The target is the transcobalamin-like C-terminal domain-containing protein from Leptonema illini.

Target sequence: MQPIRIILTGLIALTLLQCGKEPSAPQTSGEVTVEITGKTLTGTIVSGATLLETMDKLKAAGQIQFEASGTGEMTMVDSLNGQKNEGAGDTKRNWLYAHNGKLSPLGIGQLKLNPGDRITWCFVLWQDRESCK

Starting nanobody, numbered sequentially like the target: EVKLVESGGGLVQPGGSLRLSCAASGSIFIMRTLGWYRQTPGKQRDLVADITFRGSTDYGDSVKGRFTISRDNTKNTVYLQMNSLKPEDTAVYYCYGATYSNERYWGQGTQVTVSS

Structure prediction before any mutation:
Amino acid sequence: MQPIRIILTGLIALTLLQCGKEPSAPQTSGEVTVEITGKTLTGTIVSGATLLETMDKLKAAGQIQFEASGTGEMTMVDSLNGQKNEGAGDTKRNWLYAHNGKLSPLGIGQLKLNPGDRITWCFVLWQDRESCK
Amino acid sequence: EVKLVESGGGLVQPGGSLRLSCAASGSIFIMRTLGWYRQTPGKQRDLVADITFRGSTDYGDSVKGRFTISRDNTKNTVYLQMNSLKPEDTAVYYCYGATYSNERYWGQGTQVTVSS
């Protein structure tokens, strides 16, 4: 009678290797940085979380305040830490953000983040927008 | 990158009409607002009209009832129908756009001249 131990050991070893890889589903989670006018905050995310979700968590933790209009993908930040957008026009300062060093055309409900991402919020005149990195 | 290109300006007699067009390239589905500003030499740009992605409109006081803004989201295009034109409407008209991240874009401008 062949010892079943070799087969069971092989299956156990394969099962252990597969348990390390398989459906315990590696979570791509980690930290993102959110800088607001020189102050740096850290958020914890799962990969694919939106910037809106991250901002909501920071707000719930008391680390920022912000007001927004609209919902979901149509969310617009109206104020951040008590400072409102000043409106359209050449002499008006408004909140913009850079994602990994580049201005983003996406609303905070549209941008999806990965661990290691960096967000920089800037309150600037349009002519100064390229300083927002 | 979003780019805005105006067309439809020109010379027109008082009481006449013009239709301006502005095509947005790059990403229309992220343009929260499209619209028009105008500027005369030595003055700030003034709001003429804007329209949101969902169709909400705003007009400058001097053009209410005479100008109509509309947008075609399938063509990434905003239009300004200008009726009952007056010499005071003479200006460079700039297409304007804003995203949900408050990034803002300006066209190069198109001249509208209302004169006999």
């Amino acid at each position: 009678m062949q010892p079943i131990r070799i087969i069971l050991t092989g299956l156990i070893a394969l099962t252990l290797l597969q348990c390390g890889k398989e459906p315990s589903a590696p979570q791509t989670s980690g930290e993102v940085t959110v800088e607001i006018t020189g102050k740096t905050l850290t958020g914890t995310i799962v990969s694919g979380a939106t910037l809106l979700e991250t901002m909501d968590k920071l707000k719930a933790a008391g680390q920022i305040q912000f007001e927004a209009s609209g919902t979901g993908e149509m969310t617009m930040v109206d104020s951040l830490n008590g400072q409102k957008n000043e409106g359209a026009g050449d002499t008006k300062r408004n909140w913009l953000y850079a994602h990994n060093g580049k201005l983003s055309p996406l609303g905070i409900g549209q941008l999806k983040l990965n661990p290691g991402d960096r967000i920089t919020w800037c309150f600037v005149l349009w002519q100064d927008r390229e300083s927002c990195k | 990158e979003v780019k805005l290109v105006e067309s439809g300006g020109g010379l027109v007699q008082p009481g006449g009409s013009l239709r301006l067009s502005c095509a947005a390239s790059g990403s229309i589905f992220i343009m929260r607002t499209l619209g028009w500003y105008r500027q005369t030499p030595g003055k700030q740009r003034d709001l003429v009209a804007d329209i949101t992605f969902r169709g909400s409109t705003d007009y400058g006081d001097s053009v209410k009832g005479r100008f109509t803004i509309s947008r075609d989201n399938t063509k990434n295009t905003v239009y300004l129908q200008m009726n009952s034109l007056k010499p005071e409407d003479t200006a460079v008209y700039y297409c304007y756009g804003a995203t949900y991240s408050n990034e803002r874009y300006w066209g190069q401008g198109t001249q509208v001249t209302v004169s006999s």

Every structure and binding effect here is a model's best guess, and none has been measured.

## Trial 1: CDR1 and CDR3

What does I30V/R32S/Y96P/Y105F do to the nanobody? Its R32 rests on target M76 and Y96 on target A88, while I30 and Y105 graze target Q110 and P105, respectively.

Prediction: The variant underperforms badly in silico, with no reliable pose. Shortening R32 may cost packing, and proline could distort the base of CDR3. The starting sequence remains the working design.

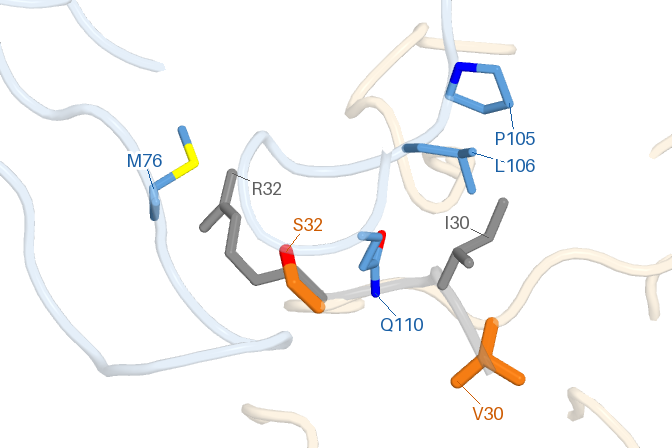
I30V and R32S overlaid near target M76 and Q110, with old side chains gray, new ones orange and target residues blue. The close-ups each come from a single predicted structure, whose polar contacts are dashed; some don't hold up in repeat predictions, and the text doesn't count them.

## Trial 2: Smaller side chains

How does F29I/E103D fare? In CDR1, F29 brushes target Q110; in CDR3, E103 lies against target L103.

Prediction: It outperforms the start in silico and becomes the working design. I29 meets target P105 and L106, and D103 shifts to target P105. Isoleucine plausibly suits this nonpolar patch, though either mutation could be responsible.

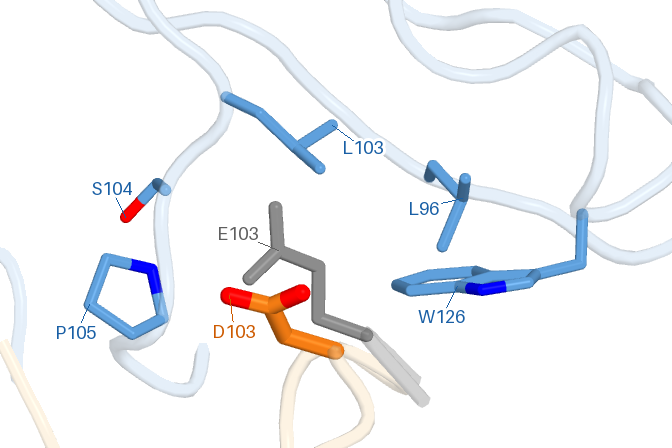
E103D beside target L103, P105 and W126.

## Trial 3: The middle of CDR3

What about I29L/Y100E/S101M? I29 touches target P105 and L106, and Y100 covers target M74 and M76. S101 sits against target Y97 and L106, hydrogen-bonding to the target backbone at S104 and P105.

Prediction: This one underperforms by a wide margin, and no convincing complex forms. Glutamate is probably a poor partner for methionines, and M101 may crowd the serine's site.

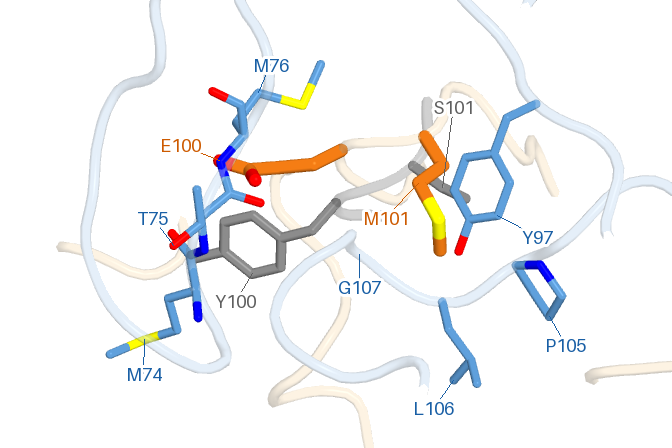
S101M and Y100E overlaid near target M74, M76 and Y97.

## Trial 4: Across the loops

Does I30M/F53Y/Y100K help? I30 contacts target Q110, F53 in CDR2 leans on target M74, and Y100 spans target M74 and M76.

Prediction: The variant heavily underperforms, leaving the pose uncertain. Both rings on target M74 give way to more polar groups, which that greasy side chain may disfavor.

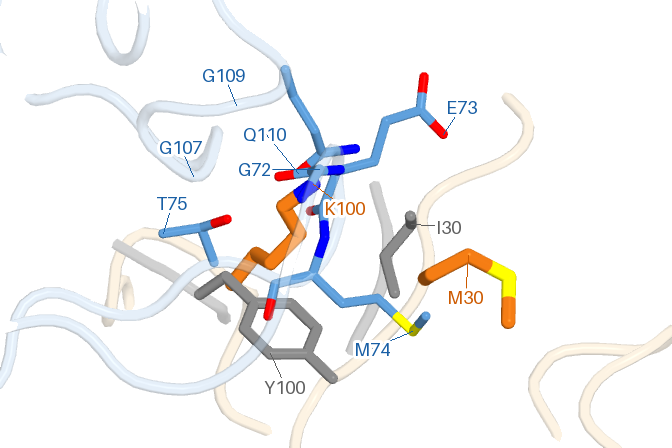
Y100K and I30M overlaid near target M74 and Q110.

## Trial 5: Polar positions

What follows from R54L/T99V/S101D/N102L? R54 skims target M74 and N102 touches target M76. T99 and S101 both hydrogen-bond to the backbone of target P105.

Prediction: It underperforms severely, again without a dependable pose. Valine has no hydroxyl, and aspartate cannot normally donate a hydrogen bond, so backbone recognition may suffer.

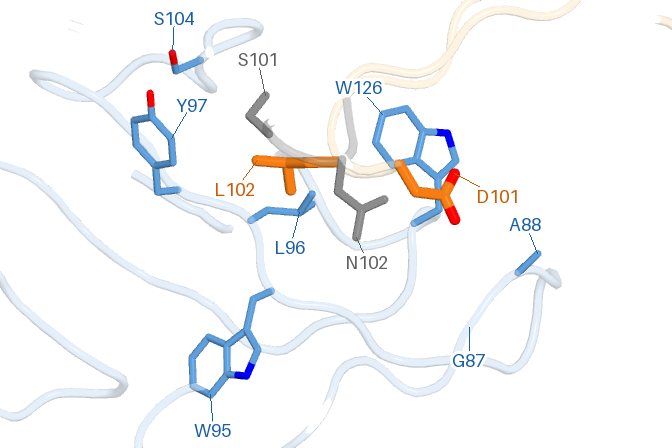
S101D and N102L overlaid near target W95, Y97 and S104.

## Trial 6: Less polarity

Where does D58N/Y100F/D103V lead? D58 in CDR2 has no steady partner, Y100 lies on target M74 and M76, and D103 meets target P105.

Prediction: The trio outperforms in silico and is carried forward. V103 nestles among target L103, P105 and W126, a surface that likely prefers valine to a charge. F100 keeps target M74, and N58 stays clear. Nanobody S101 and N102 trade packing on target L106 and M76 for hydrogen bonds to the target backbone at L106 and W95, respectively.

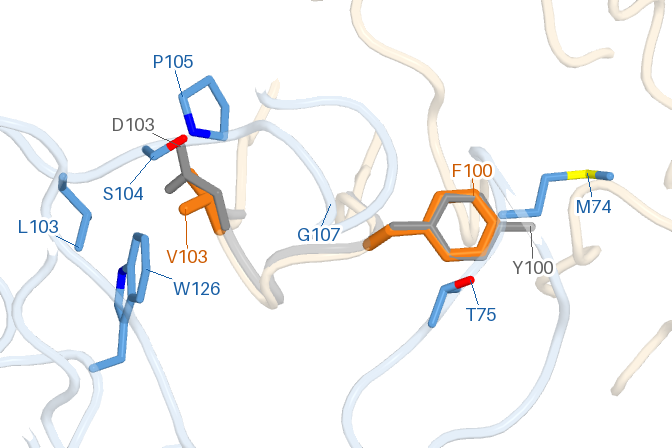
D103V and Y100F with target M74, L103, P105 and W126.

## Trial 7: Rings and arginines

How about I29R/I30Y/F100W/R104M? I29, I30 and F100 touch target P105, Q110 and M74, respectively. R104 rests on target W126 and forms a salt bridge with target D90.

Prediction: The combination underperforms. W100 adds target M76 and M104 keeps target W126, but R29 loses contact and Y30 hardly reaches the target. The salt bridge and nanobody N102's backbone bond disappear, and these losses may outweigh the added packing.

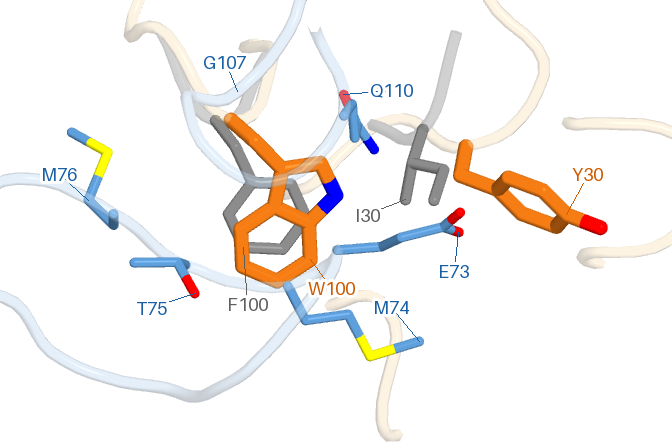
F100W and I30Y near target M74, M76 and Q110.

## Trial 8: CDR2 and CDR3

What comes of R54H/T99E/F100Y/V103W? R54 has no lasting contact, T99 bonds to the backbone of target P105, F100 meets target M74, and V103 sits among target L103, P105 and W126.

Prediction: It underperforms sharply in silico. H54 grazes target M74, Y100 adds target T75, and W103 keeps valine's partners. E99 loses the backbone bond and CDR1 loses contacts, suggesting a less well seated nanobody.

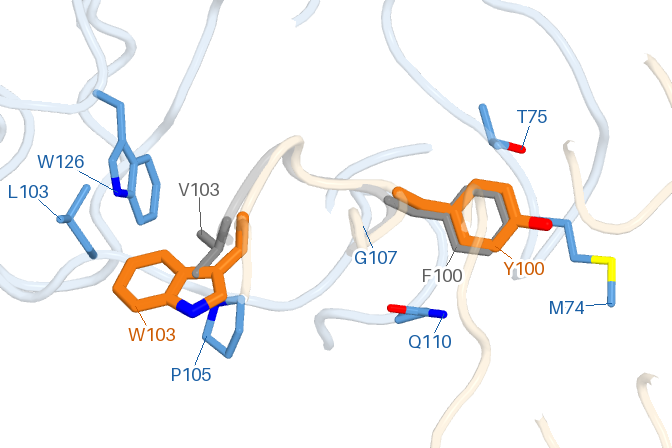
V103W and F100Y with target M74, T75, L103 and W126.

## Trial 9: Hydrophobics and an acid

Is I30F/R32I/S101D a useful change? I30 touches target Q110 and R32 target M76. S101 lies against target Y97 and bonds to the target backbone from S104 to L106.

Prediction: The variant underperforms and docks differently. F30 and I32 gather around target P105, while D101 moves to target N94, L96 and W126. Aspartate may be unable to fill the serine's role.

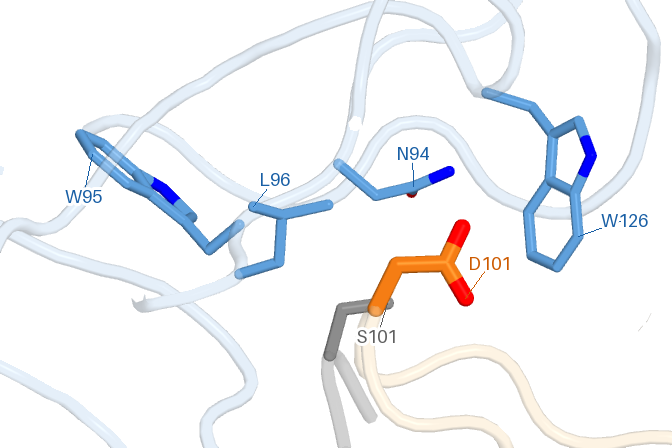
S101D near target N94, L96 and W126, with the earlier binder superimposed.

## Trial 10: Aromatics in CDR3

What does R54K/F100Y/V103Y/Y105F bring? R54 has no regular partner, F100 rests on target M74, V103 contacts target L103, P105 and W126, and Y105 brushes target P105.

Prediction: It underperforms the working design. K54 pairs with target E73, F105 meets target W126, and both new tyrosines form hydrogen bonds. However, Y103 leaves target L103 and P105, and nanobody N102's backbone bond and R104's salt bridge vanish. The new contacts apparently fail to compensate.

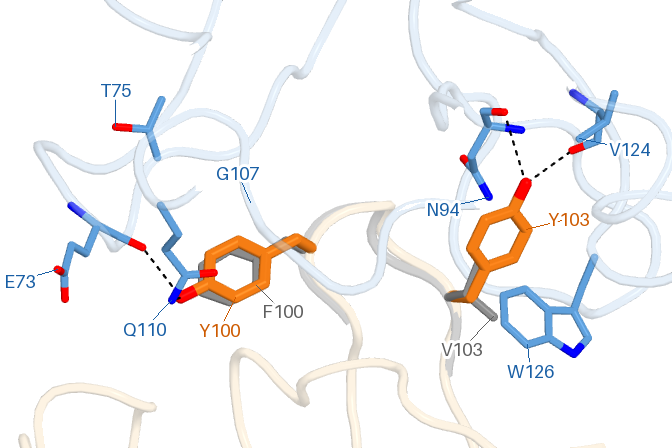
V103Y and F100Y near target E73, N94, Q110 and V124, with the earlier binder superimposed.

## Trial 11: Threonine and arginine

How does S101T/Y105R compare? S101 bonds to the target backbone at S104, P105 and L106, while Y105 only skims target P105.

Prediction: The pair underperforms by a large margin. T101 keeps its bonds to target S104 and P105 but loses the one to L106, and R105 grazes target W126. Even an extra methyl may crowd position 101, although the arginine could also contribute.

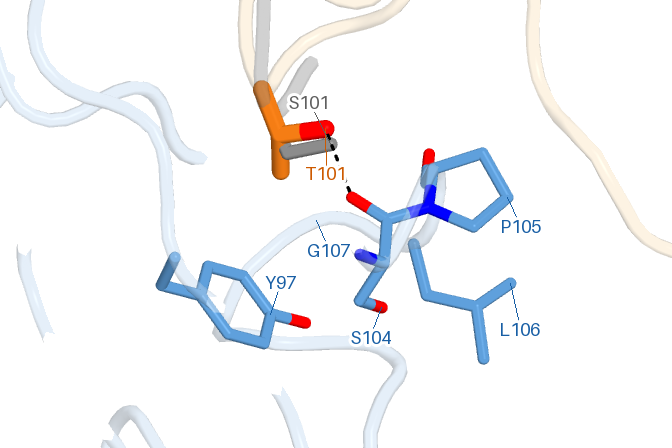
S101T among target Y97, S104, P105 and L106.

## Trial 12: Alanine and leucine

What happens with I29A/R54L? I29 lies on target P105, and R54 has no steady contact.

Prediction: This variant underperforms in silico. Neither new residue holds a contact, and nanobody I30 leaves target Q110. Alanine may be too short to support CDR1's fit.

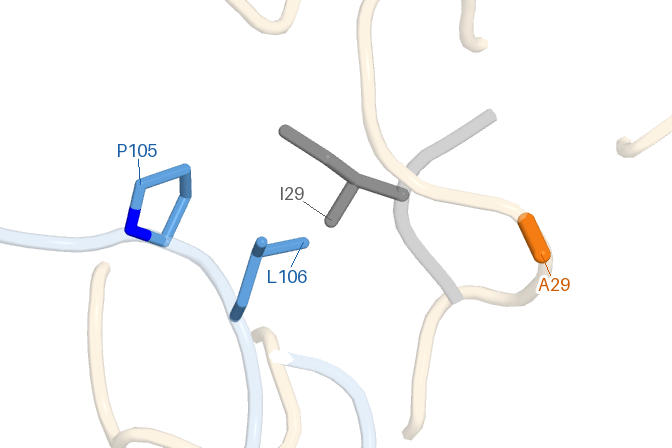
I29A near target P105 and L106.

## Trial 13: Around the edges

What is the effect of I29L/M31F/R54G/A98I? I29 touches target P105, while M31 (CDR1), R54 (CDR2) and A98 (CDR3) have no consistent target partners.

Prediction: The set outperforms in silico and becomes the working design. L29 makes a backbone hydrogen bond to target Q110, and the other three stay out of contact. Nanobody I30 leaves target Q110, and R104 loses its salt bridge. The contacts do not readily explain the gain.

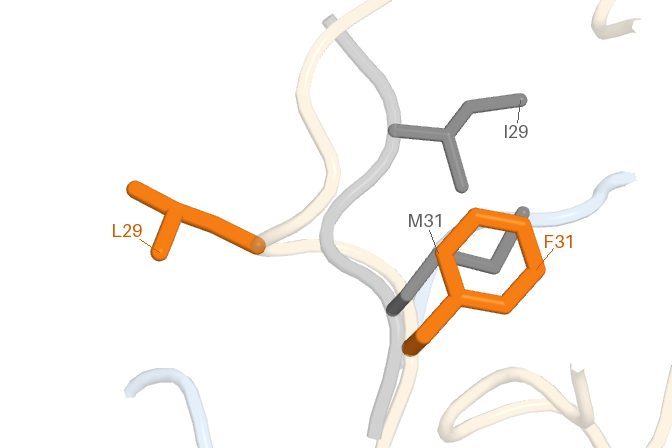
I29L and M31F, with the earlier binder superimposed.

## Trial 14: Larger residues in CDR3

How does S101Y/N102R/R104L perform? S101 bonds to the target backbone from S104 to L106, N102 bonds to the backbone of target W95, and R104 rests on target W126.

Prediction: It underperforms drastically, with no trustworthy pose. Tyrosine and arginine are probably too large to sit so close to the target backbone.

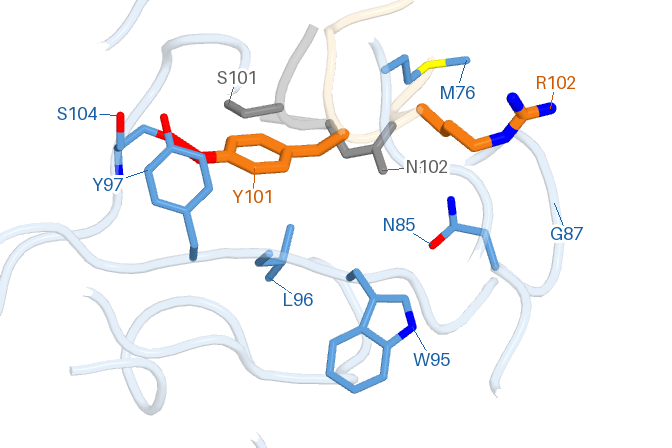
S101Y and N102R overlaid near target W95, Y97 and S104.

## Trial 15: Valine and phenylalanine

And S101V/R104F? S101 lies against target Y97 while bonding to the target backbone, and R104 contacts target W126.

Prediction: The variant greatly underperforms. F104 keeps target W126, and V101 touches target Y97, P105 and L106 but makes none of serine's hydrogen bonds. Packing seems a poor substitute for them.

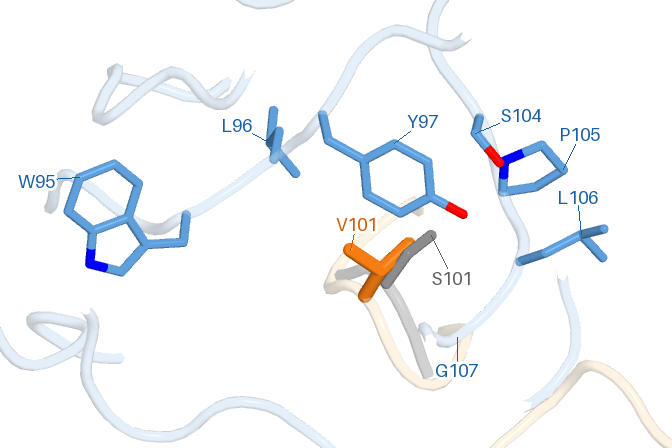
S101V among target Y97, S104, P105 and L106.

## What this target wants

The best design comes from trial 13. It carries F29L/M31F/R54G/D58N/A98I/Y100F/E103V and far outperforms the start in silico, with a confidently modelled interface.

Final sequence: EVKLVESGGGLVQPGGSLRLSCAASGSILIFRTLGWYRQTPGKQRDLVADITFGGSTNYGDSVKGRFTISRDNTKNTVYLQMNSLKPEDTAVYYCYGITFSNVRYWGQGTQVTVSS

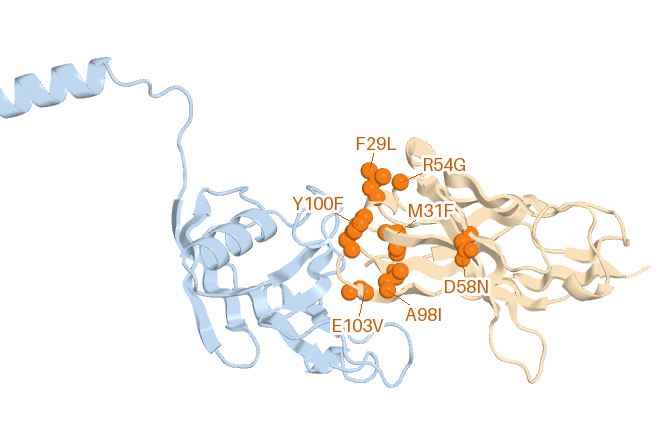
The final complex, with the target pale blue, the nanobody pale orange and mutated side chains as orange spheres.

Since mutations always came in groups, single-position preferences are inferences. The predictions favor compact polar CDR3 residues that bond to the target backbone: T99 to target P105, S101 to target S104 through L106, and N102 to target W95. Every variant replacing one of these underperforms.

Around them, the predictions favor nonpolar packing: F53 and F100 on target M74, and V103 among target L103, P105 and W126. Nanobody R32 and R104 lay their long side chains on target M76 and W126, respectively, though the salt bridge to target D90 appears dispensable. In CDR1, isoleucine or leucine suits position 29, and I30 rests on target L106.

They argue against a charge at nanobody position 100, a large aromatic at 103, and anything bigger than serine at 101.